The starting design was a 113-residue nanobody directed at a bacterial response regulatory domain-containing protein. Every structure and binding effect described here was computed, and none was measured.

Target sequence: MKILLVDDEKELVSTLAERLSLRDIEADWVTSGEEAIQNTESKTYDIAVLDVKMPKIGGIELKKKLEEKNPGLKYIFITGHGSEDDFKAASNEKGAEYYLVKPVNIDDLVIKMKEICLKKEQV

Starting nanobody, numbered sequentially along the chain and not by an antibody scheme: QVQLQESGGGLVQPGGSLRLSCAASGTLESIDALGWYRQAPGKERELVASIISSGRIIYAESVEGRFTISRDNVKNTLYLQMNSLKPEDTAMYYCRDIFEDSWGQGTQVTVSS

Predicted structure:
């Protein structure tokens, strides 16, 4: 599976990528919506893990832009601590597979990623 | 809405060089993501190179080391310097505002022995 992680907090997203690597899941990571769009123009990903609140292009807007050009891409949203309004906005967004609240439980994230991949194979 | 116009295409021998230009009708600096794409006959359009507002650049593997993307905000122009050209580089080349999904009309590059 090919994963793209998007979060404006560099230490958080790079640490998340390292933890996924310890579980044999290789993930690219970027710190902006602009970089995410640029990456998806050059590579094909199976799952994008998007922070909801980011400068310029937030995660919900980013998903809308990505899905127009990446029909096979699936989405997991991550929302910040105490950001209930962000979580409600993400919950209203159709087409996202899962919505998680920070801090992210890495084992739960891995389970959800594997569930998404199994669903794609059933079709 | 910014309009884009490519120029600088032409016929060149293998090993030759060309510099493509993409002139913007509006302010190029306000465009957050720009790219060069190409389409060879019977092929799908593919990314050649992209540049975003932070200055981060991505190249297609097939052109890395030979092509250079750059922008000049003073001249309001995006460039593609193409060196060591090969017959497989023959294509129509397009400039694109990636976020707005706006395309230029294209400029033909033909690499022929």
């Amino acid at each position: 599976m090919k994963i793209l992680l998007v979060d404006d907090e560099k230490e958080l997203v790079s640490t998340l990528a390292e933890r996924l690597s310890l579980r044999d899941i290789e993930a690219d990571w970027v710190t902006s919506g602009e970089e995410a769009i640029q990456n998806t123009e050059s590579k094909t990903y199976d799952i994008a893990v998007l922070d909801v609140k980011m400068p310029k292009i937030g995660g919900i807007e980013l998903k809308k832009k990505l899905e127009e050009k990446n029909p096979g891409l699936k989405y997991i949203f991550i929302t910040g601590h105490g950001s209930e309004d962000d979580f409600k906005a993400a919950s209203n967004e159709k087409g996202a597979e899962y919505y998680l609240v920070k801090p992210v439980n890495i084992d739960d994230l891995v389970i959800k990623m594997k569930e998404i991949c199994l669903k794609k194979e059933q079709v | 809405q910014v309009q884009l116009q490519e120029s600088g295409g032409g016929l060149v021998q293998p090993g030759g060089s060309l510099r493509l230009s993409c002139a913007a009708s509006g302010t190029l600096e306000s465009i957050d993501a720009l790219g060069w794409y190409r389409q060879a006959p019977g092929k799908e359009r593919e990314l050649v190179a992209s540049i975003i507002s932070s200055g981060r650049i991505i190249y297609a593997e097939s052109v890395e080391g030979r092509f250079t993307i750059s922008r000049d905000n003073v001249k309001n122009t995006l460039y593609l310097q193409m060196n060591s050209l090969k017959p497989e580089d023959t294509a129509m080349y397009y400039c694109r505002d990636i976020f707005e999904d706006s395309w230029g009309q294209g400029t033909q590059v033909t690499v022929s022995s």

The nanobody sat against a target helix running from Glu34 to Ser42. In its CDR2, Ser50 hydrogen-bonded to target Gln38, and Arg56 to both Gln38 and Asn39, while Ile52 and Ile58 packed alongside. From the framework, Tyr37 hydrogen-bonded to target Glu41, and Leu47 rested on Glu41 and Ser42.

In CDR3, Arg96 formed a salt bridge with target Glu41, and Phe99 lay against target Glu34 and Ile37. Binder Ile98 and Asp101 reached Lys69 on a second target helix. Each trial was compared with the working design, the best one up to that point.

Trial 1 made the edit Ile52→Leu in CDR2, where the isoleucine packed against target Glu34, Glu35 and Gln38. The edit was predicted to be tolerated, with no clear change, and the working design stayed as it was. Leucine touched the same three residues, so an equally large nonpolar side chain could probably cover their carbon stems despite its different branching.

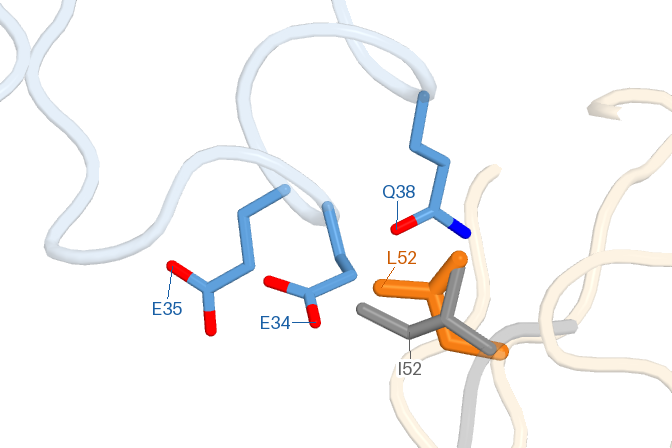
Ile52→Leu beside target Glu34, Glu35 and Gln38, with the old side chain gray, the new one orange and target residues blue. Only one of the repeated predictions is pictured each time, with dashes for its possible hydrogen bonds; some don't hold up in repeat predictions, and the text doesn't count them.

Trial 2 tested Ile57→Asn, at a CDR2 residue that only grazed target Gln38. The result was a large predicted loss, and the edit was dropped. The variant could not be placed reliably on the target. So slight a contact does not explain this, though the isoleucine may have supported the nanobody's own structure between Arg56 and Ile58.

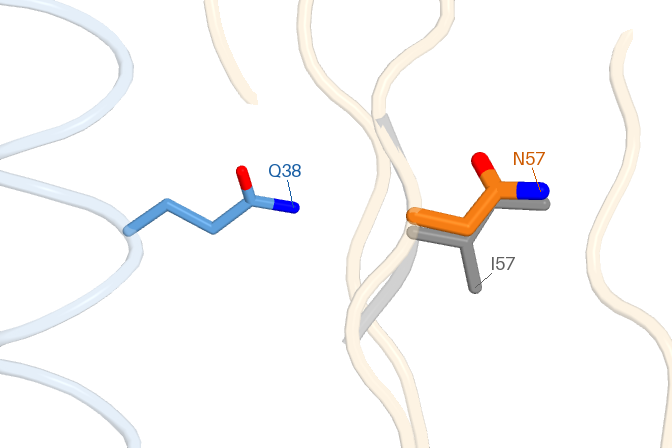
Ile57→Asn in the binder, shown with target Gln38.

Trial 3 combined Ile51→Thr in CDR2 with Asp101→Ser in CDR3. Ile51 had minimal contact with target Gln38, and Asp101 lay against target Lys69. This variant was expected to be a weaker binder and was set aside. Its position on the target was uncertain. Removing a negative charge near the lysine could have mattered, as could making position 51 more polar, but the trial did not separate the two.

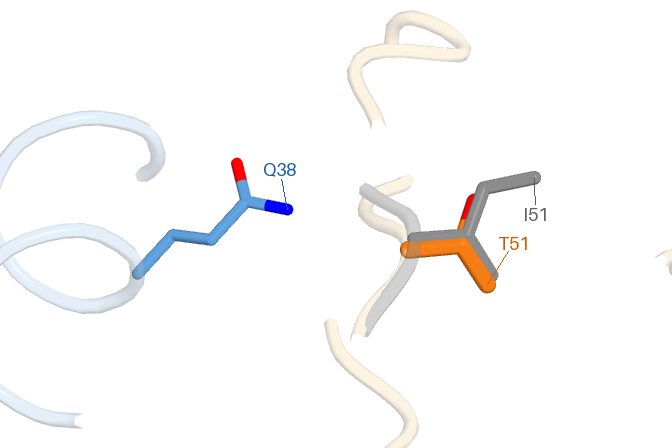
Ile51→Thr, shown with target Gln38.

Trial 4 introduced Ile52→Val, shortening the side chain that met target Glu34, Glu35 and Gln38. Predicted binding was essentially unchanged, so the working design kept isoleucine. Valine held on to Glu34 and Gln38 but no longer reached Glu35. Elsewhere, binder Ser53 gained a hydrogen bond to target Lys56, and Phe99 moved from target Glu34 to Lys65. Either the Glu35 contact mattered little or these adjustments made up for it.

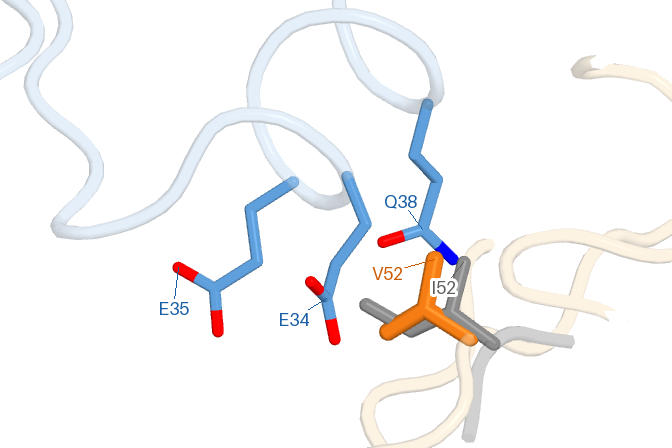
Ile52→Val, shown with target Glu34, Glu35 and Gln38.

In trial 5 the edit was Ile58→Lys, at a CDR2 position resting on target Gln38 and Asn39. It was predicted to be damaging and was not kept. No dependable binding arrangement emerged. A flexible, charged side chain was probably a poor substitute for the compact surface that isoleucine laid over these uncharged residues.

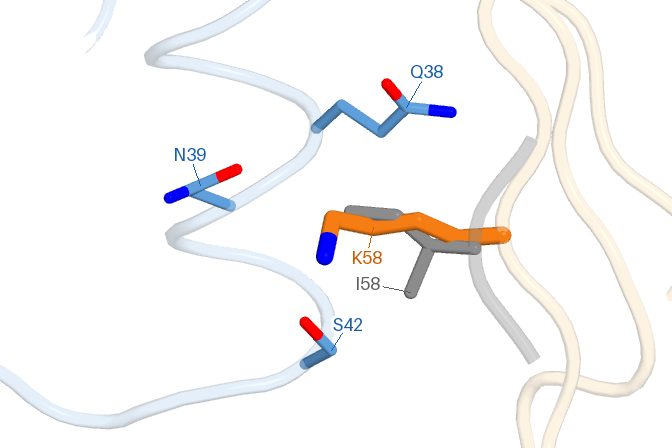
Ile58→Lys, shown with target Gln38, Asn39 and Ser42.

Trial 6 turned to CDR1 with Asp32→Leu, where the aspartate just brushed target Lys56. This brought a large predicted gain, and the variant became the working design. Leu32 packed against target Glu34 and the loop residue Ile57, while binder Phe99 exchanged its contact with Glu34 for one with Lys65. The likely explanation was that leucine covered a nonpolar patch that aspartate could not use, and also removed a negative charge from the vicinity of Glu34.

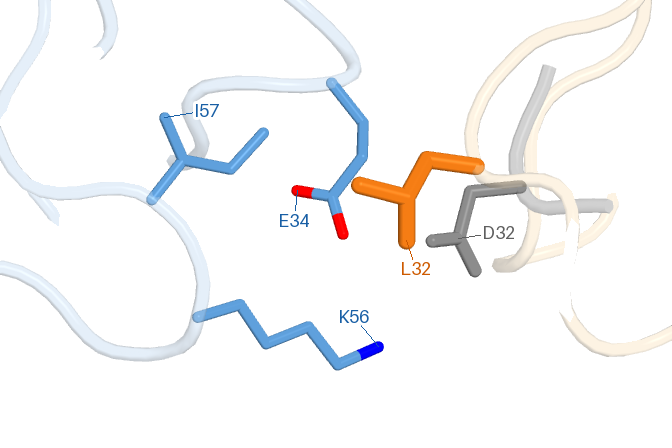
Asp32→Leu, shown with target Glu34, Lys56 and Ile57.

Trial 7 examined Arg96→Tyr in CDR3. The arginine was paired with target Glu41 but also lay near the like charge of target Lys69. The outcome was a predicted loss, and arginine stayed. Tyrosine hydrogen-bonded to Lys69, but the salt bridge was gone and binder Leu47 no longer packed on Glu41. The charge pair was apparently worth more than the new hydrogen bond and any relief from repulsion.

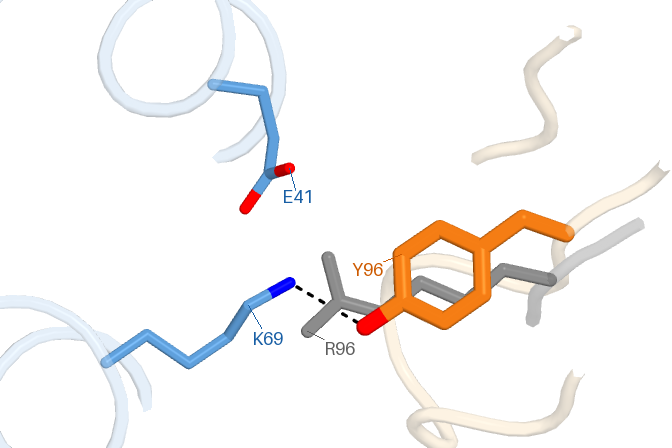
Arg96→Tyr, shown with target Glu41 and Lys69.

Trial 8 paired Ile58→Ser with Ile98→Met. In the working design, Ile58 touched target Gln38, while Ile98 packed on target Ile37 and Glu41 and hydrogen-bonded to Lys69 through its backbone. Together the edits were predicted to be damaging, and neither was carried forward. Both new residues kept those partners, although binder Leu47 lost touch with target Ser42. Serine's smaller surface or methionine's flexibility may have loosened the fit, but neither edit could be singled out.

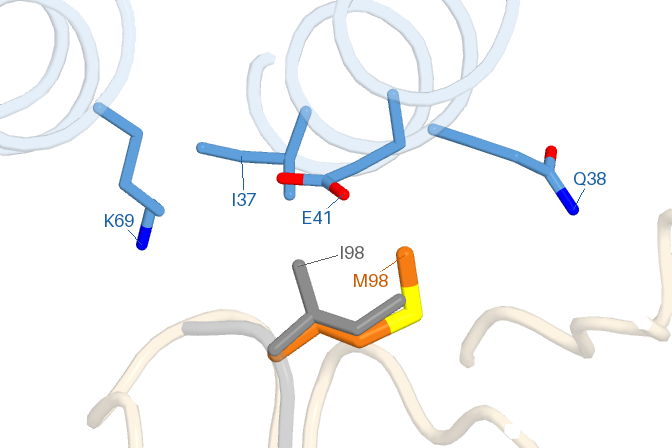
Ile98→Met, shown with target Ile37, Gln38, Glu41 and Lys69.

Trial 9 combined Leu32→Asp with Ile52→Thr. Leu32 had been packing on target Glu34 and Ile57, and Ile52 on Glu34, Glu35 and Gln38. The variant was expected to be a much weaker binder and was discarded. It had no well-defined placement on the target. Restoring the aspartate undid the edit from trial 6 and could plausibly account for the loss, leaving the effect of threonine unknown.

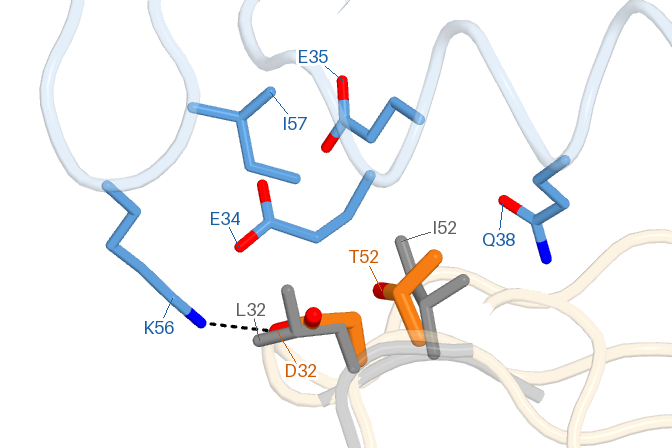
Leu32→Asp and Ile52→Thr, shown with target Glu34, Glu35, Gln38, Lys56 and Ile57.

Trial 10 tested Ile52→Lys at the position lying over target Glu34, Glu35 and Gln38. A large predicted loss followed, leaving the working design unchanged. The variant's binding geometry was unresolved, so no new contacts could be trusted. Two nearby glutamates might seem to invite a positive charge, but this position probably sat too close against the helix for a long side chain whose tip needs water or a well-placed partner.

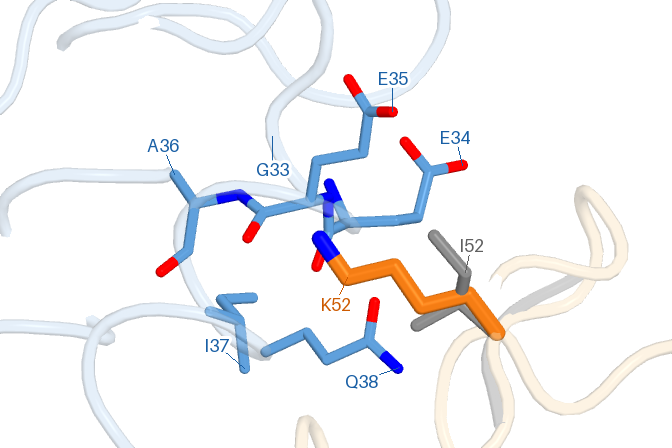
Ile52→Lys laid onto the earlier design's pose, with target residues Gly33 through Gln38.

Trial 11 made two CDR3 edits, Arg96→Pro and Glu100→Ser. In the working design these residues formed salt bridges with target Glu41 and Lys65, respectively. The pair was predicted to be highly damaging and was rejected. No convincing complex was obtained. Both charge pairs had been removed at once, and proline may also have distorted the base of the loop, so the cost could not be divided between the edits.

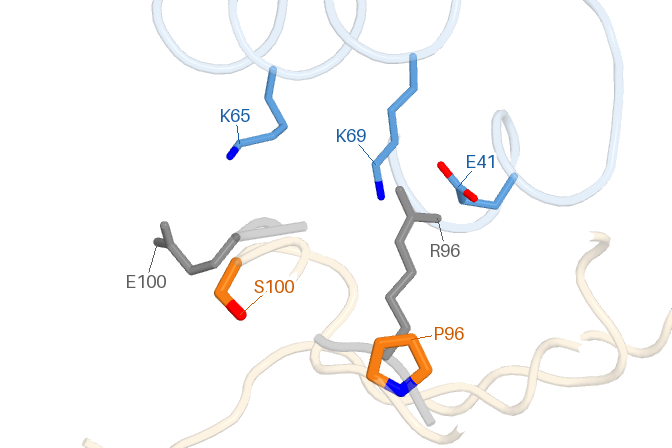
Arg96→Pro and Glu100→Ser, shown with target Glu41, Lys65 and Lys69.

Trial 12 tried Ile58→Val, trimming one carbon from the side chain that packed on target Gln38. The variant was expected to be a weaker binder, so isoleucine remained. Valine still touched Gln38, and the contacts alone did not explain the difference. Taken with the lysine and serine variants, the result suggested that this position benefited from isoleucine's full nonpolar bulk.

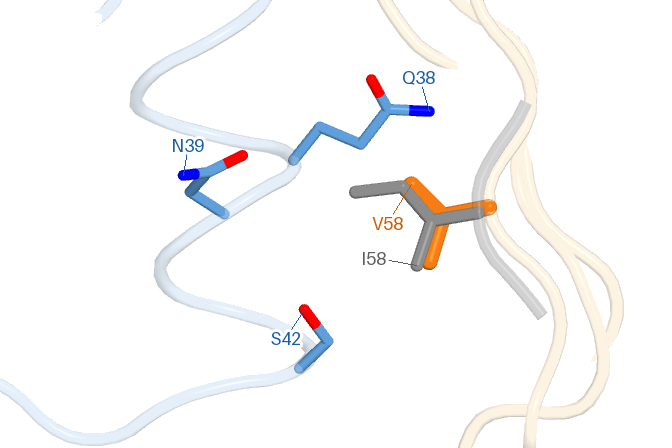
Ile58→Val, shown with target Gln38, Asn39 and Ser42.

Trial 13 joined Ser50→His and Arg56→Ala in CDR2. Both original residues hydrogen-bonded to target Gln38 through backbone and side chain, and Arg56 also bonded to Asn39 and packed on Glu35. The predicted loss was large, and both edits were abandoned. The variant could not be positioned with confidence. Alanine lacks arginine's side-chain hydrogen bond donors, and histidine may have crowded the space that serine occupied, so either could have upset the network around Gln38.

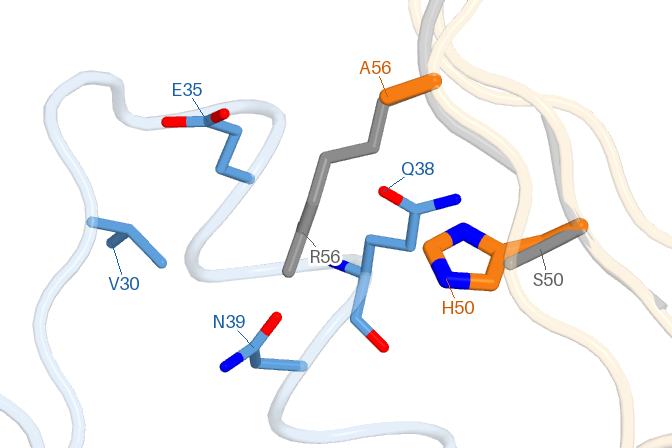
Ser50→His and Arg56→Ala laid onto the earlier design's pose, with target Val30, Glu35, Gln38 and Asn39.

Trial 14 coupled Ile52→Val with Arg96→Thr, changing the residue over target Glu34, Glu35 and Gln38 and the salt-bridge partner of target Glu41. This gave a predicted loss, and the working design stood. Valine again gave up Glu35, while threonine made no consistent contact with the target. Because valine alone had been tolerated in the starting design, the missing arginine was the likelier cause.

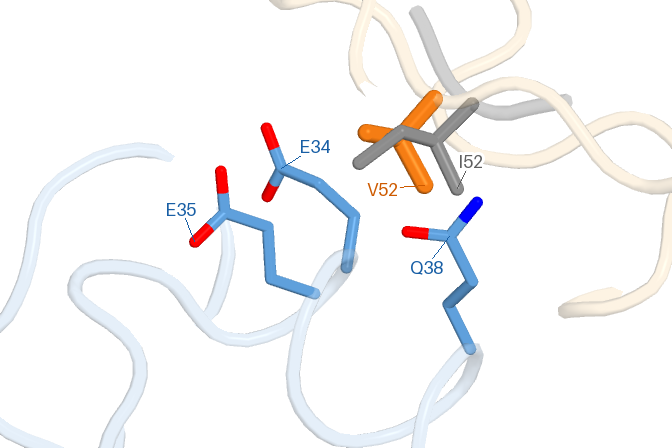
Ile52→Val, shown with target Glu34, Glu35 and Gln38.

Trial 15 made the edit Ser53→Gln, at a CDR2 residue that only skimmed target Glu34 and Lys56. It was predicted to be advantageous and entered the working design alongside Leu32. Glutamine formed a hydrogen bond with Lys56. Its longer side chain probably reached the lysine's amino group more readily than serine, which had made that bond in trial 4 but not in the working design.

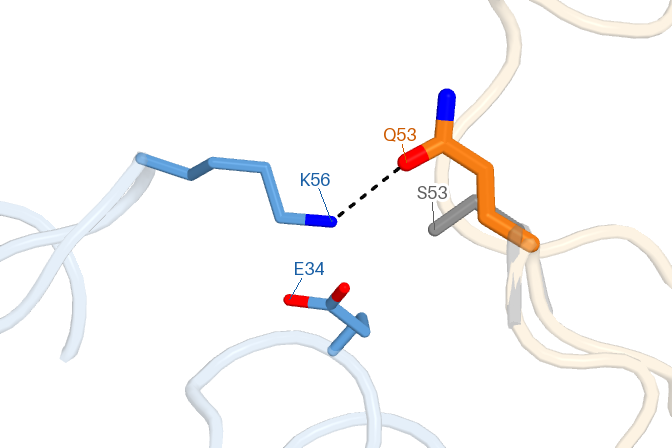
Ser53→Gln, shown with target Glu34 and Lys56.

Trial 16 combined Ile52→Thr with Phe99→Ile. Ile52 lay on target Glu34, Glu35 and Gln38, and Phe99 on target Ile37, Ile57 and Lys65. The variant was expected to be a stronger binder, and both edits were kept. Threonine retained all three contacts, while Ile99 kept those of phenylalanine and added Glu34. Binder Leu32 gained packing on target Glu34 and Lys56, and Ile98 lost contact with target Ile37.

The smaller side chains may have let the loops settle more closely around Glu34, though neither edit was tested alone. Threonine's presence in this design also supported the idea that Asp32 had been the main liability in trial 9.

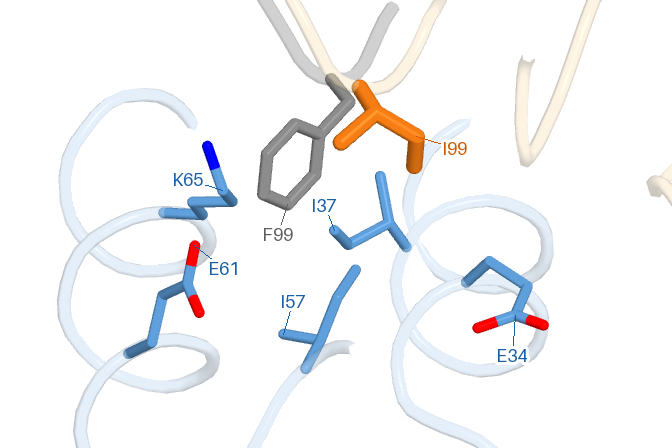
Phe99→Ile, shown with target Glu34, Ile37, Ile57, Glu61 and Lys65.

That variant was the best design overall, carrying Asp32→Leu, Ile52→Thr, Ser53→Gln and Phe99→Ile. It showed a large predicted gain over the start, with a confidently modelled interface in which binder Asp101 formed a salt bridge with target Lys69.

Final sequence: QVQLQESGGGLVQPGGSLRLSCAASGTLESILALGWYRQAPGKERELVASITQSGRIIYAESVEGRFTISRDNVKNTLYLQMNSLKPEDTAMYYCRDIIEDSWGQGTQVTVSS

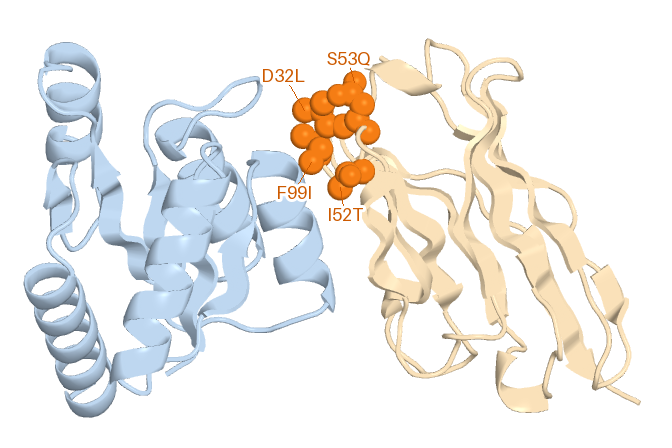
The whole final complex, with the target pale blue, the binder pale orange and the side chains that differ from the start as orange spheres.

Against this target, the predictions favored nonpolar cover for the patch formed by Ile37, Ile57 and the stems of Glu34 and Lys65. Leucine at binder position 32 was the best-supported improvement, with isoleucine at 99 beside it. Along the helix, they favored isoleucine at 58 and a compact, uncharged residue at 52, with threonine supported only in combination with Ile99.

The favored designs also gave the target's polar groups matching partners. Binder Ser50 and Arg56 served Gln38, Arg96 and Tyr37 held Glu41, Gln53 reached Lys56, and Asp101 paired with Lys69. Of these, Arg96 and Gln53 had support from single edits, while the others were changed only in pairs or left untested.

The predictions argued against aspartate at binder position 32, lysine at 52 or 58, a smaller residue at 58 and replacing Arg96. They also disfavored asparagine in place of binder Ile57, even though that isoleucine hardly met the target.